# Substitutions in a minibinder against histidinol-phosphate aminotransferase

The target was histidinol-phosphate aminotransferase from Alphaproteobacteria: MSLPQPRPGVLTLKPYVATHGKTTQQRVIKLSANEGALGPSPKAVEAYKAMAGNLHRYPEGGSGTLAHAIAKKHGLDEARVICGNGSDELIEVIVKAFAGVGDEVIYTQYGFRMFPITTQSLGATPVMAPEKDFKVDIDAILEKVTERTRIVFLANPNNPTGSYNSIEEIRSLHARLPENIVLVLDAAYAEFVSKNDYSAGIDIVEGAQNVIMLRTFSKLYALAGLRLGWCYGSAYLIDILNRVRGPFNVNLAAQAAGIAALEDTAFQEKARAHNEKMVPWTLDAFARLGLECVPTVANFFLVRFPSDPAKNADAALAFMNSRGILVREMRSYNLPDYLRFSVGTEEEMKIVVDTLAEFLT

The starting design was a minibinder of 79 residues: MRFEFDISRLSVPELHRALKRAAKELERRLKRAKKRDPDDEDKLYRLERHLRFFKRHPAGDITEGKAKEIRRILRVILA

This is the structural model for those sequences.
């Protein structure tokens, strides 16, 4: 008698384990998940609270009112928008729809871990394209394309590296991909970027049959706890994804809060301005401590620690955890000399700098 | 707010000027109103973001891809 057998490759996946450290400190400064530093819009909070009496009801199927609000905000065709239980669900829906056993899905060396994990869990083969100097390498992606390739995932800006590819690099990639391959542009951090040559990819999606852009409410909008994301694609791709997604996949409170967050432009600008101030301030402060930071366009950054065991990344992580500061280890990305810091409040980042100064002396 | 020009045909310098005009008009409307219209306030915040972008980036450095994005947003604001 045999037990139920999982899909090939499932047992080689490691169970998800919370990777932020633990601390007994009363005050906890959490900089481990790239969460919004200022919390969510007050309007989103009130919209969330207003749903408390309605939790016994199913939400609007297909999230049509939220999709309309997103489309109005960005000037999109609302029929080409799908909302998800976070962009993580949309990644799963895309892989489920377009790749299976014998198919390949390309992701990049330091890219989002859910790309290969989701691929493998659904029976397809993840194929890693090397990055160059912490930046996605378009030529390396193209080198990995085979007749089995069905999906290319590209995070832009890239997490955990904070780098980005220009819109011209993305257009070049798209032009050189076979048109039967789905290009997925994960633009979760797009709202933070002020670079002249960056675009989240809306115009590429508009002109193509095989491109999907992913977005989230988890970062700029600071609604990570509500699990809310969206994508934009061709009418052809969106029809396919609507056949695969769950019928009530976005909860009632998330839909209401998302609509309100989209309308709170003043809070969005406050959150964006905070990041624009604090990123250069923080990078300069870390540089004065002798720490090498990777440049970033997002709300997080990689920091390289010395090789000295008393001052290396593992020692820094342990010291900061003992002081109630949680940051992201990078050993699981095969970057054992690095930690990733999210940008917190100004008060929090000053405490972090002071704590690191103590650690390094 | 209505403008008598085709946004899709604006050069980068013309786009910059169109953004300035739209922002000034919204500022005047908000100043004159007894109550601030939330829709006008939202439009002004969005316009001001793009104007700060032009301040940080000389017009010759603005890519056609970025200009297309800004034109899309201006169309949304003016609708």
């Amino acid at each position: 008698m045999s037990l139920p057998q999982p899909r090939p490759g499932v047992l080689t996946l490691k169970p998800y384990v919370a990777t932020h450290g633990k601390t007994t400190q009363q005050r906890v400064i959490k900089l481990s998940a790239n969460e919004g530093a200022l919390g969510p819009s007050p309007k989103a909070v009130e919209a969330y609270k207003a749903m408390a009496g309605n939790l016994h009801r199913y939400p609007e199927g297909g999230s049509g009112t939220l999709a309309h609000a997103i489309a109005k905000k960005h000037g999109l065709d609302e029929a080409r928008v799908i909302c998800g239980n976070g962009s993580d669900e949309l990644i799963e829906v895309i892989v489920k729809a377009f790749a299976g056993v014998g198919d390949e899905v390309i992701y990049t060396q330091y890219g989002f871990r859910m790309f290969p994990i989701t691929t493998q869990s659904l029976g397809a083969t993840p194929v890693m394209a090397p990055e160059k100097d912490f930046k996605v390498d378009i030529d390396a992606i193209l080198e990995k394309v085979t007749e089995r390739t069905r999906i290319v995932f590209l995070a832009n800006p890239n997490n955990p590296t904070g780098s980005y590819n220009s819109i011209e690099e993305i257009r070049s990639l798209h032009a050189r991909l076979p048109e039967n391959i789905v290009l997925v542009l994960d633009a979760a951090y797009a709202e933070f970027v002020s670079k002249n040559d960056y675009s989240a990819g809306i115009d590429i999606v508009e002109g193509a049959q095989n491109v999907i852009m992913l977005r989230t409410f988890s970062k700029l909008y600071a609604l990570a706890g509500l699990r809310l994301g969206w994508c934009y694609g061709s009418a052809y791709l969106i029809d396919i994804l609507n056949r695969v997604r769950g019928p009530f996949n976005v909860n009632l409170a998330a839909q209401a809060a998302g609509i309100a967050a989209l309308e709170d432009t003043a809070f969005q600008e406050k959150a964006r301005a905070h990041n624009e101030k604090m990123v250069p301030w923080t990078l300069d402060a870390f540089a004065r401590l002798g720490l090498e930071c990777v440049p970033t366009v997002a709300n997080f950054f990689l920091v390289r620690f010395p090789s000295d065991p008393a001052k290396n990344a593992d020692a820094a992580l342990a010291f900061m955890n003992s002081r109630g500061i949680l940051v992201r280890e990078m050993r699981s990305y095969n970057l054992p000399d690095y930690l990733r810091f999210s940008v917190g409040t100004e008060e929090e980042m000053k405490i972090v700098v002071d704590t690191l100064a103590e650690f390094l002396t | 707010m209505r403008f008598e020009f085709d946004i899709s045909r604006l050069s980068v310098p013309e786009l910059h000027r169109a953004l300035k005009r739209a922002a000034k008009e919204l500022e005047r409307r908000l100043k004159r109103a007894k109550k601030r219209d939330p829709d006008d306030e939202d439009k002004l915040y969005r316009l001001e973001r793009h104007l700060r972008f032009f301040k940080r980036h000389p017009a010759g450095d603005i890519t056609e891809g970025k200009a297309k994005e800004i034109r899309r947003i201006l169309r949304v604001i003016l609708a």

The site centred on a polar target loop running from S194 to S199. Binder residues F53, H57, D61, T63 and K66 gathered around N196 of this loop, with D61 and T63 hydrogen-bonding to it through their backbones. The binder's second helix lay against a helical stretch of the target bearing T265, A266, E269 and R272. Its third helix faced a patch of mixed charge, where binder R72 formed salt bridges with target D203 and E206, and binder K68 sat near the like charge of target R171.

Every structure and binding effect described here, however reasonable it may look, was computed rather than measured. Each mutant was made from the working design, meaning the best one so far, and compared with it.

Mutant 1. G65D lowered predicted affinity. G65, in the binder's third helix, had only grazed target D203. Aspartate adds bulk and a negative charge in a region where the target carries charges of both signs. The mutant could not be placed on the target with confidence, so there were no new contacts to show what the difficulty was. The starting design was kept.

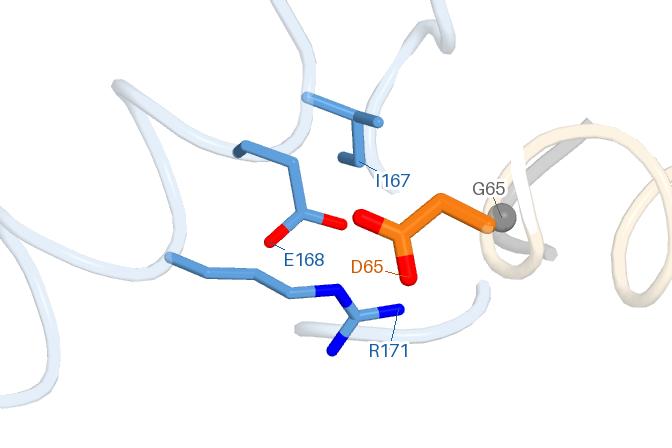
Binder substitution G65D beside target I167, E168 and R171, with the old side chain in gray, the new one in orange and the target's residues in blue. Dashes in these pictures mark polar contacts in a single prediction; the discussion ignores those that don't recur across predictions.

Mutant 2. I62A was predicted to impair binding. I62 lay in the binder loop between the second and third helices and made only marginal contact with target N196. With alanine there, no reliable complex emerged. So faint a contact hardly explains the result, although isoleucine may have helped to position the loop's backbone. It stayed in the working design.

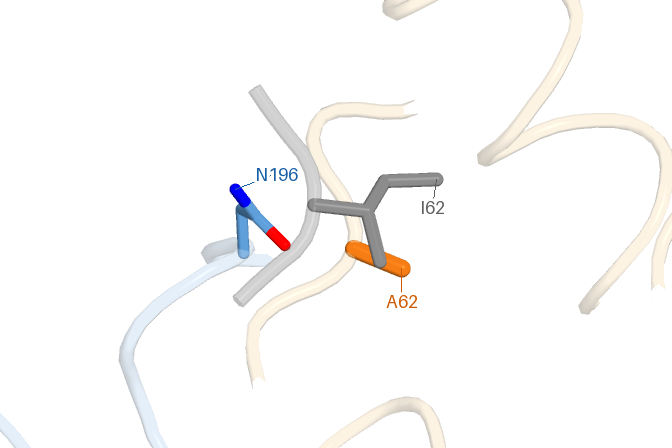
Binder substitution I62A, shown with target N196.

Mutant 3. Y45D/K66N was expected to be a weaker binder. Y45, in the binder's second helix, had rested against target T265 and A266, while binder K66 lay along target N196 and hydrogen-bonded to the backbone of target Y198. Both replacements are shorter, and aspartate would bring a charge to a small uncharged surface. Either could have been responsible, since the mutant's binding mode was uncertain, and neither was kept.

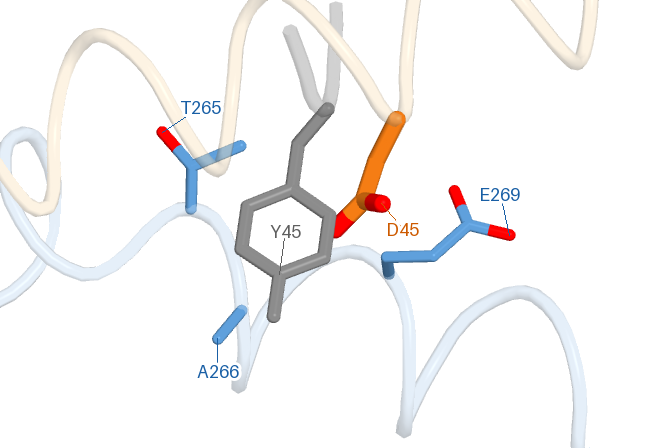
Binder substitution Y45D near target T265, A266 and E269.

Mutant 4. With R49K/I62R, predicted affinity fell. R49, in the binder's second helix, had lain against target R272 despite their shared positive charge. Arginines can stack their flat guanidinium groups, an option that lysine lacks, and I62R put a charge in place of a hydrophobic loop residue. With no trustworthy structure for the complex, both remained possible causes, and the pair was dropped.

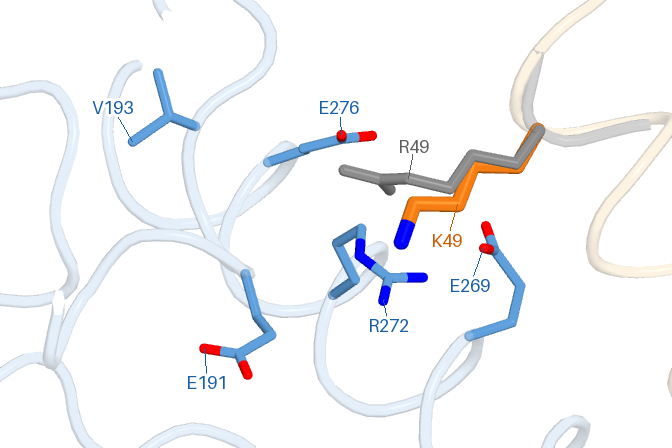
Binder substitution R49K among target E191, V193, E269, R272 and E276.

Mutant 5. H57F was predicted to improve binding. Histidine at this binder loop position had sat against target N196, and phenylalanine did the same. Next door, binder R56 gained a hydrogen bond to target S194. The larger, less polar ring may have fitted the target loop better and helped its neighbour into place. This mutant became the working design.

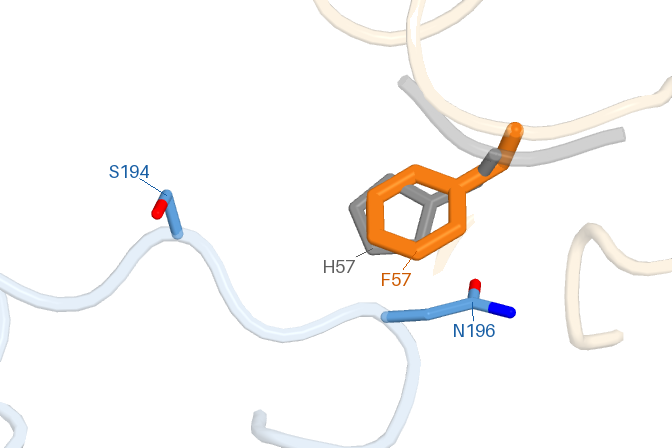
Binder substitution H57F, shown with target S194 and N196.

Mutant 6. K31R/T63L was predicted to be strongly deleterious. K31, in the binder's first helix, had no lasting contact with the target. Binder T63 had touched target N196 and D197, with hydrogen bonding that involved both its own backbone and that of N196. Leucine is bulkier than threonine and has no hydroxyl, which may have unsettled this polar contact in the design as it then stood. The mutant's position on the target was unresolved, and it was discarded.

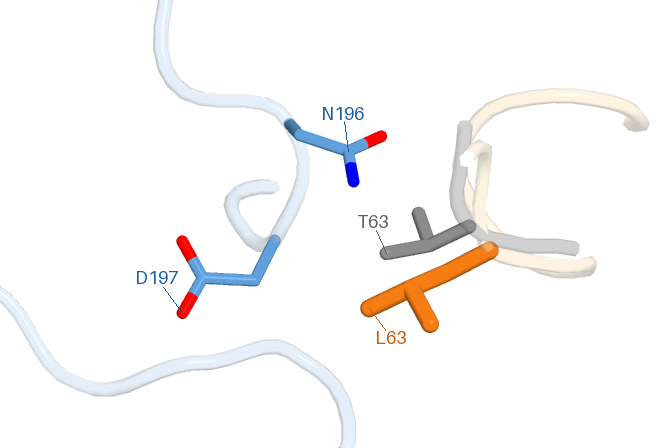
Binder substitution T63L beside target N196 and D197.

Mutant 7. Predicted affinity fell sharply with A18L/Y45I. A18, in the binder's first helix, made no steady contact with the target, so a larger residue there would more likely act through the binder's own fold. Y45I replaced the ring that covered target T265 and A266 with a smaller, branched side chain. No dependable complex was obtained, and this mutant could not separate the two effects. The working design was unchanged.

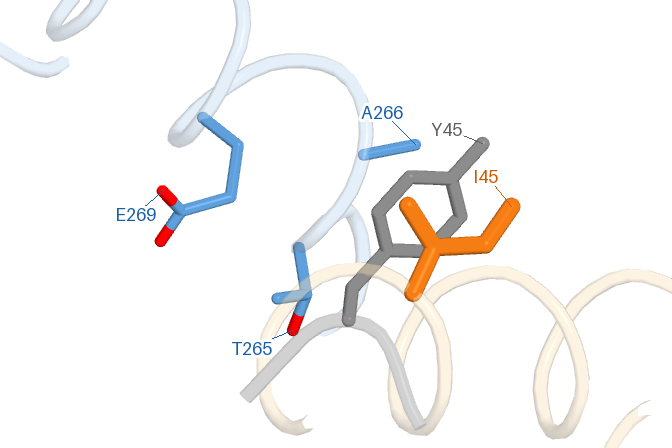
Binder substitution Y45I near target T265, A266 and E269.

Mutant 8. R52K/A79R was expected to be a much weaker binder. R52, in the binder's second helix, had formed a salt bridge with target E269, whereas A79, at the binder's C terminus, had no persistent partner on the target. Lysine keeps the charge but has less reach and fewer hydrogen-bond donors than arginine, so the geometry of the bridge may have mattered. The mutant had no clear docking arrangement to confirm this, and A79R could also have contributed. Both were left behind.

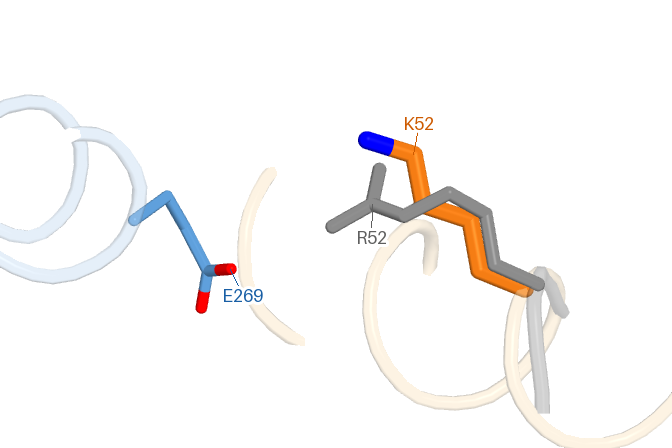
Binder substitution R52K, shown with target E269.

Mutant 9. R49D/K68R was predicted to impair binding severely. In the working design, binder R49 lay against target E269 and R272 and formed a salt bridge with E269, while binder K68 touched target D203. Aspartate at position 49 would remove that bridge and set a negative charge near the glutamate. This looks more disruptive than exchanging lysine for arginine, but the two came together and the complex could not be modelled reliably. Neither was carried forward.

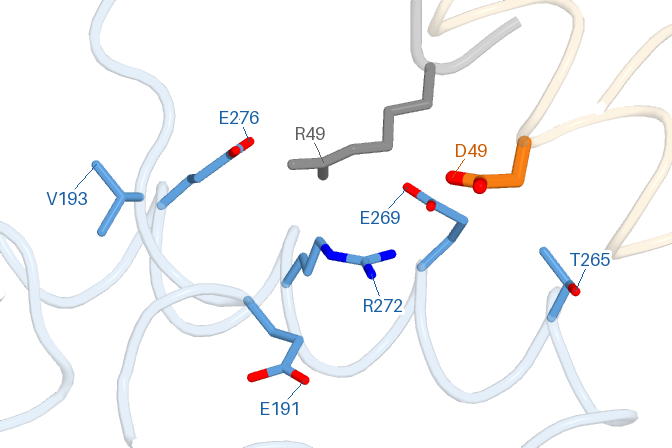
Binder substitution R49D among target E191, V193, T265, E269, R272 and E276.

Mutant 10. On its own, T63L lowered predicted affinity. The binder again lacked a well-defined position on the target, consistent with threonine helping to hold it against target N196 and D197 in this background. The leucine could therefore account for some of the loss in mutant 6, and the larger drop there suggested that K31R had added to it. The working design stayed as it was.

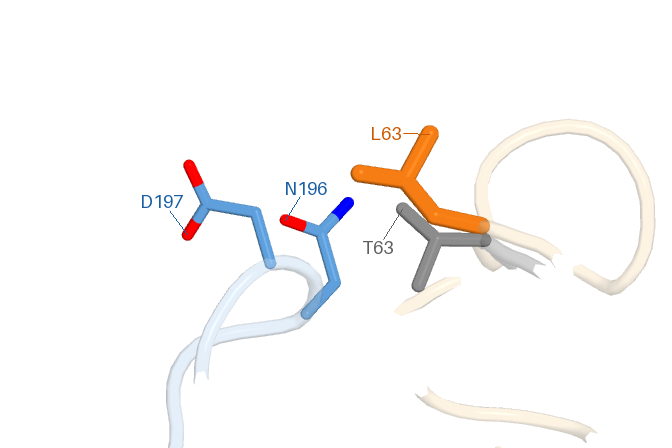
Binder substitution T63L, shown with target N196 and D197.

Mutant 11. R49W/F57V brought a large fall in predicted affinity. Tryptophan could not replace the salt bridge from binder R49 to target E269, and its rigid bulk may have suited that charged surface poorly. Valine removed the ring that binder F57 had laid against target N196. The mutant gave no convincing complex, so the loss could not be divided between the substitutions, and both were rejected.

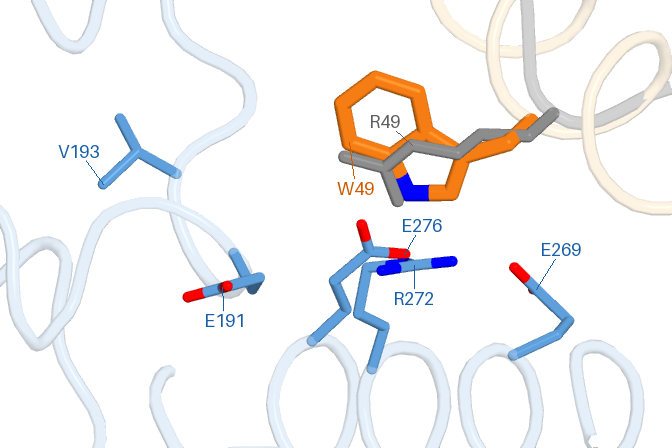
Binder substitution R49W among target E191, V193, E269, R272 and E276.

Mutant 12. F53Y/I62V was predicted to be highly deleterious. F53, in the binder's second helix, had pressed against target N196, which binder I62 only brushed. The changes are small, adding a hydroxyl to one side chain and trimming a carbon from the other. Packing around N196 may have been tight, but the old contacts did not explain so large an effect, and new ones could not be assigned. The pair was set aside.

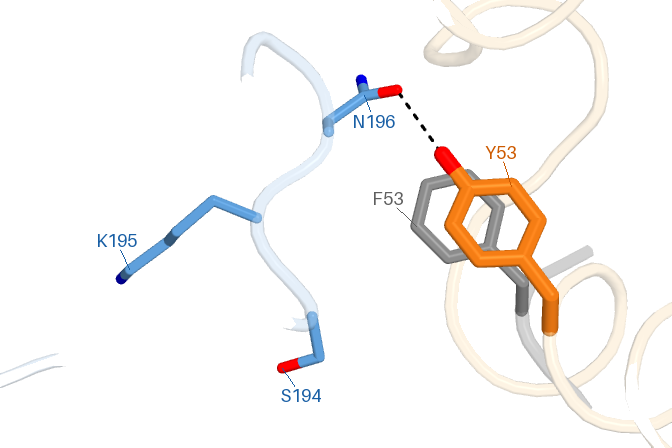
Binder substitution F53Y beside target S194, K195 and N196.

Mutant 13. With T63L/G65D, predicted affinity rose. Binder L63 lost threonine's hydrogen bond to the backbone of target N196, but kept the bond made by its own backbone and still lay against target N196 and D197. Where binder G65 had scarcely reached target R171 and D203, D65 formed a salt bridge with R171 and touched target I167. Each substitution had been unfavorable alone, so leucine may have let the loop settle in a way that suited the new bridge. However, G65D had been tried alone only before H57F, so the phenylalanine may also have played a part. Both substitutions joined the working design.

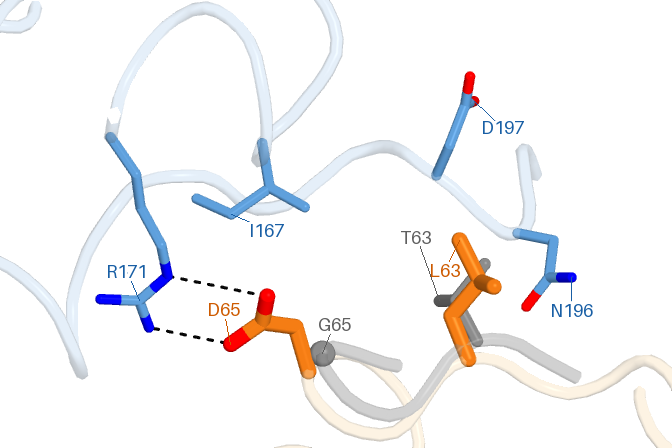
Binder substitutions T63L/G65D, shown with target I167, R171, N196 and D197.

Mutant 14. I7V/Y45I was expected to be a stronger binder. Position 7, in a binder loop, had no steady target contact before or after, and I45 covered target T265, A266 and E269 just as tyrosine had. The contacts shifted elsewhere. Binder R72 gained a salt bridge with target E206 and moved its hydrogen bond from the backbone of target H74 to that of G75. Binder D42 traded its hydrogen bond to target T265 for simple packing, and binder I73 lost touch with target H74. This suggested a small reseating of the binder, which could not be credited to either substitution alone. It also implied that the loss in mutant 7 owed something to A18L or to the earlier background. Both substitutions were kept.

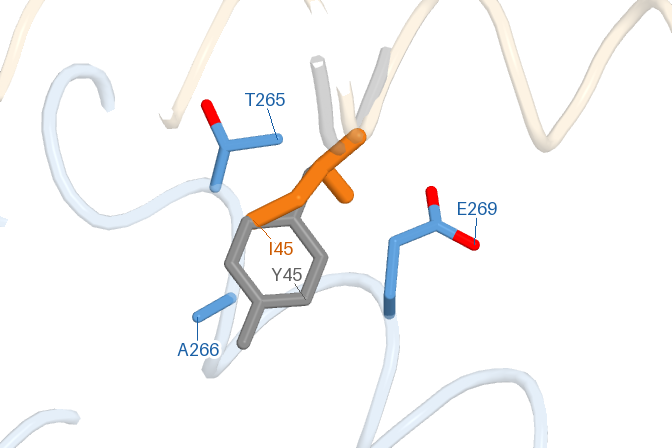
Binder substitution Y45I beside target T265, A266 and E269.

The best design overall was mutant 14, which carried I7V/Y45I/H57F/T63L/G65D. Its interface was modelled with confidence, and its predicted affinity was far above that of the starting design.

Final sequence: MRFEFDVSRLSVPELHRALKRAAKELERRLKRAKKRDPDDEDKLIRLERHLRFFKRFPAGDILEDKAKEIRRILRVILA

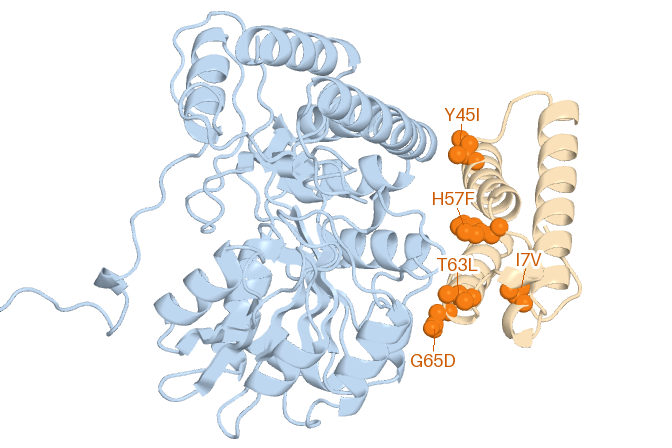
The whole final complex, with the target in pale blue, the binder in pale orange and the side chains that differ from the start as orange spheres.

The predictions favored a binder that closely surrounded target N196. Phenylalanines at binder positions 53 and 57 supplied packing, the backbones of positions 61 and 63 supplied hydrogen bonds, and binder K66 reached on to the backbone of target Y198. Around this centre, they favored complementary charges: binder R52 with target E269, binder R72 with target D203 and E206, and binder D65 with target R171. That aspartate was predicted to help only in the company of L63 and F57. At binder position 45, an uncharged, largely hydrophobic side chain suited target T265 and A266, whether tyrosine or, in the final background, isoleucine.

The predictions argued against introducing L63 or D65 separately. They also disfavored every mutant that replaced binder R49 or I62, even though R49 sat beside a like charge and I62 hardly met the target. Of those replacements, only I62A was tested alone. The case against altering binder R49, R52, F53 or K66, or placing aspartate at position 45 or valine at 57, rested on paired substitutions. It deserves some caution, because at this interface the same substitution could accompany either a predicted loss or a predicted gain, depending on the rest of the binder.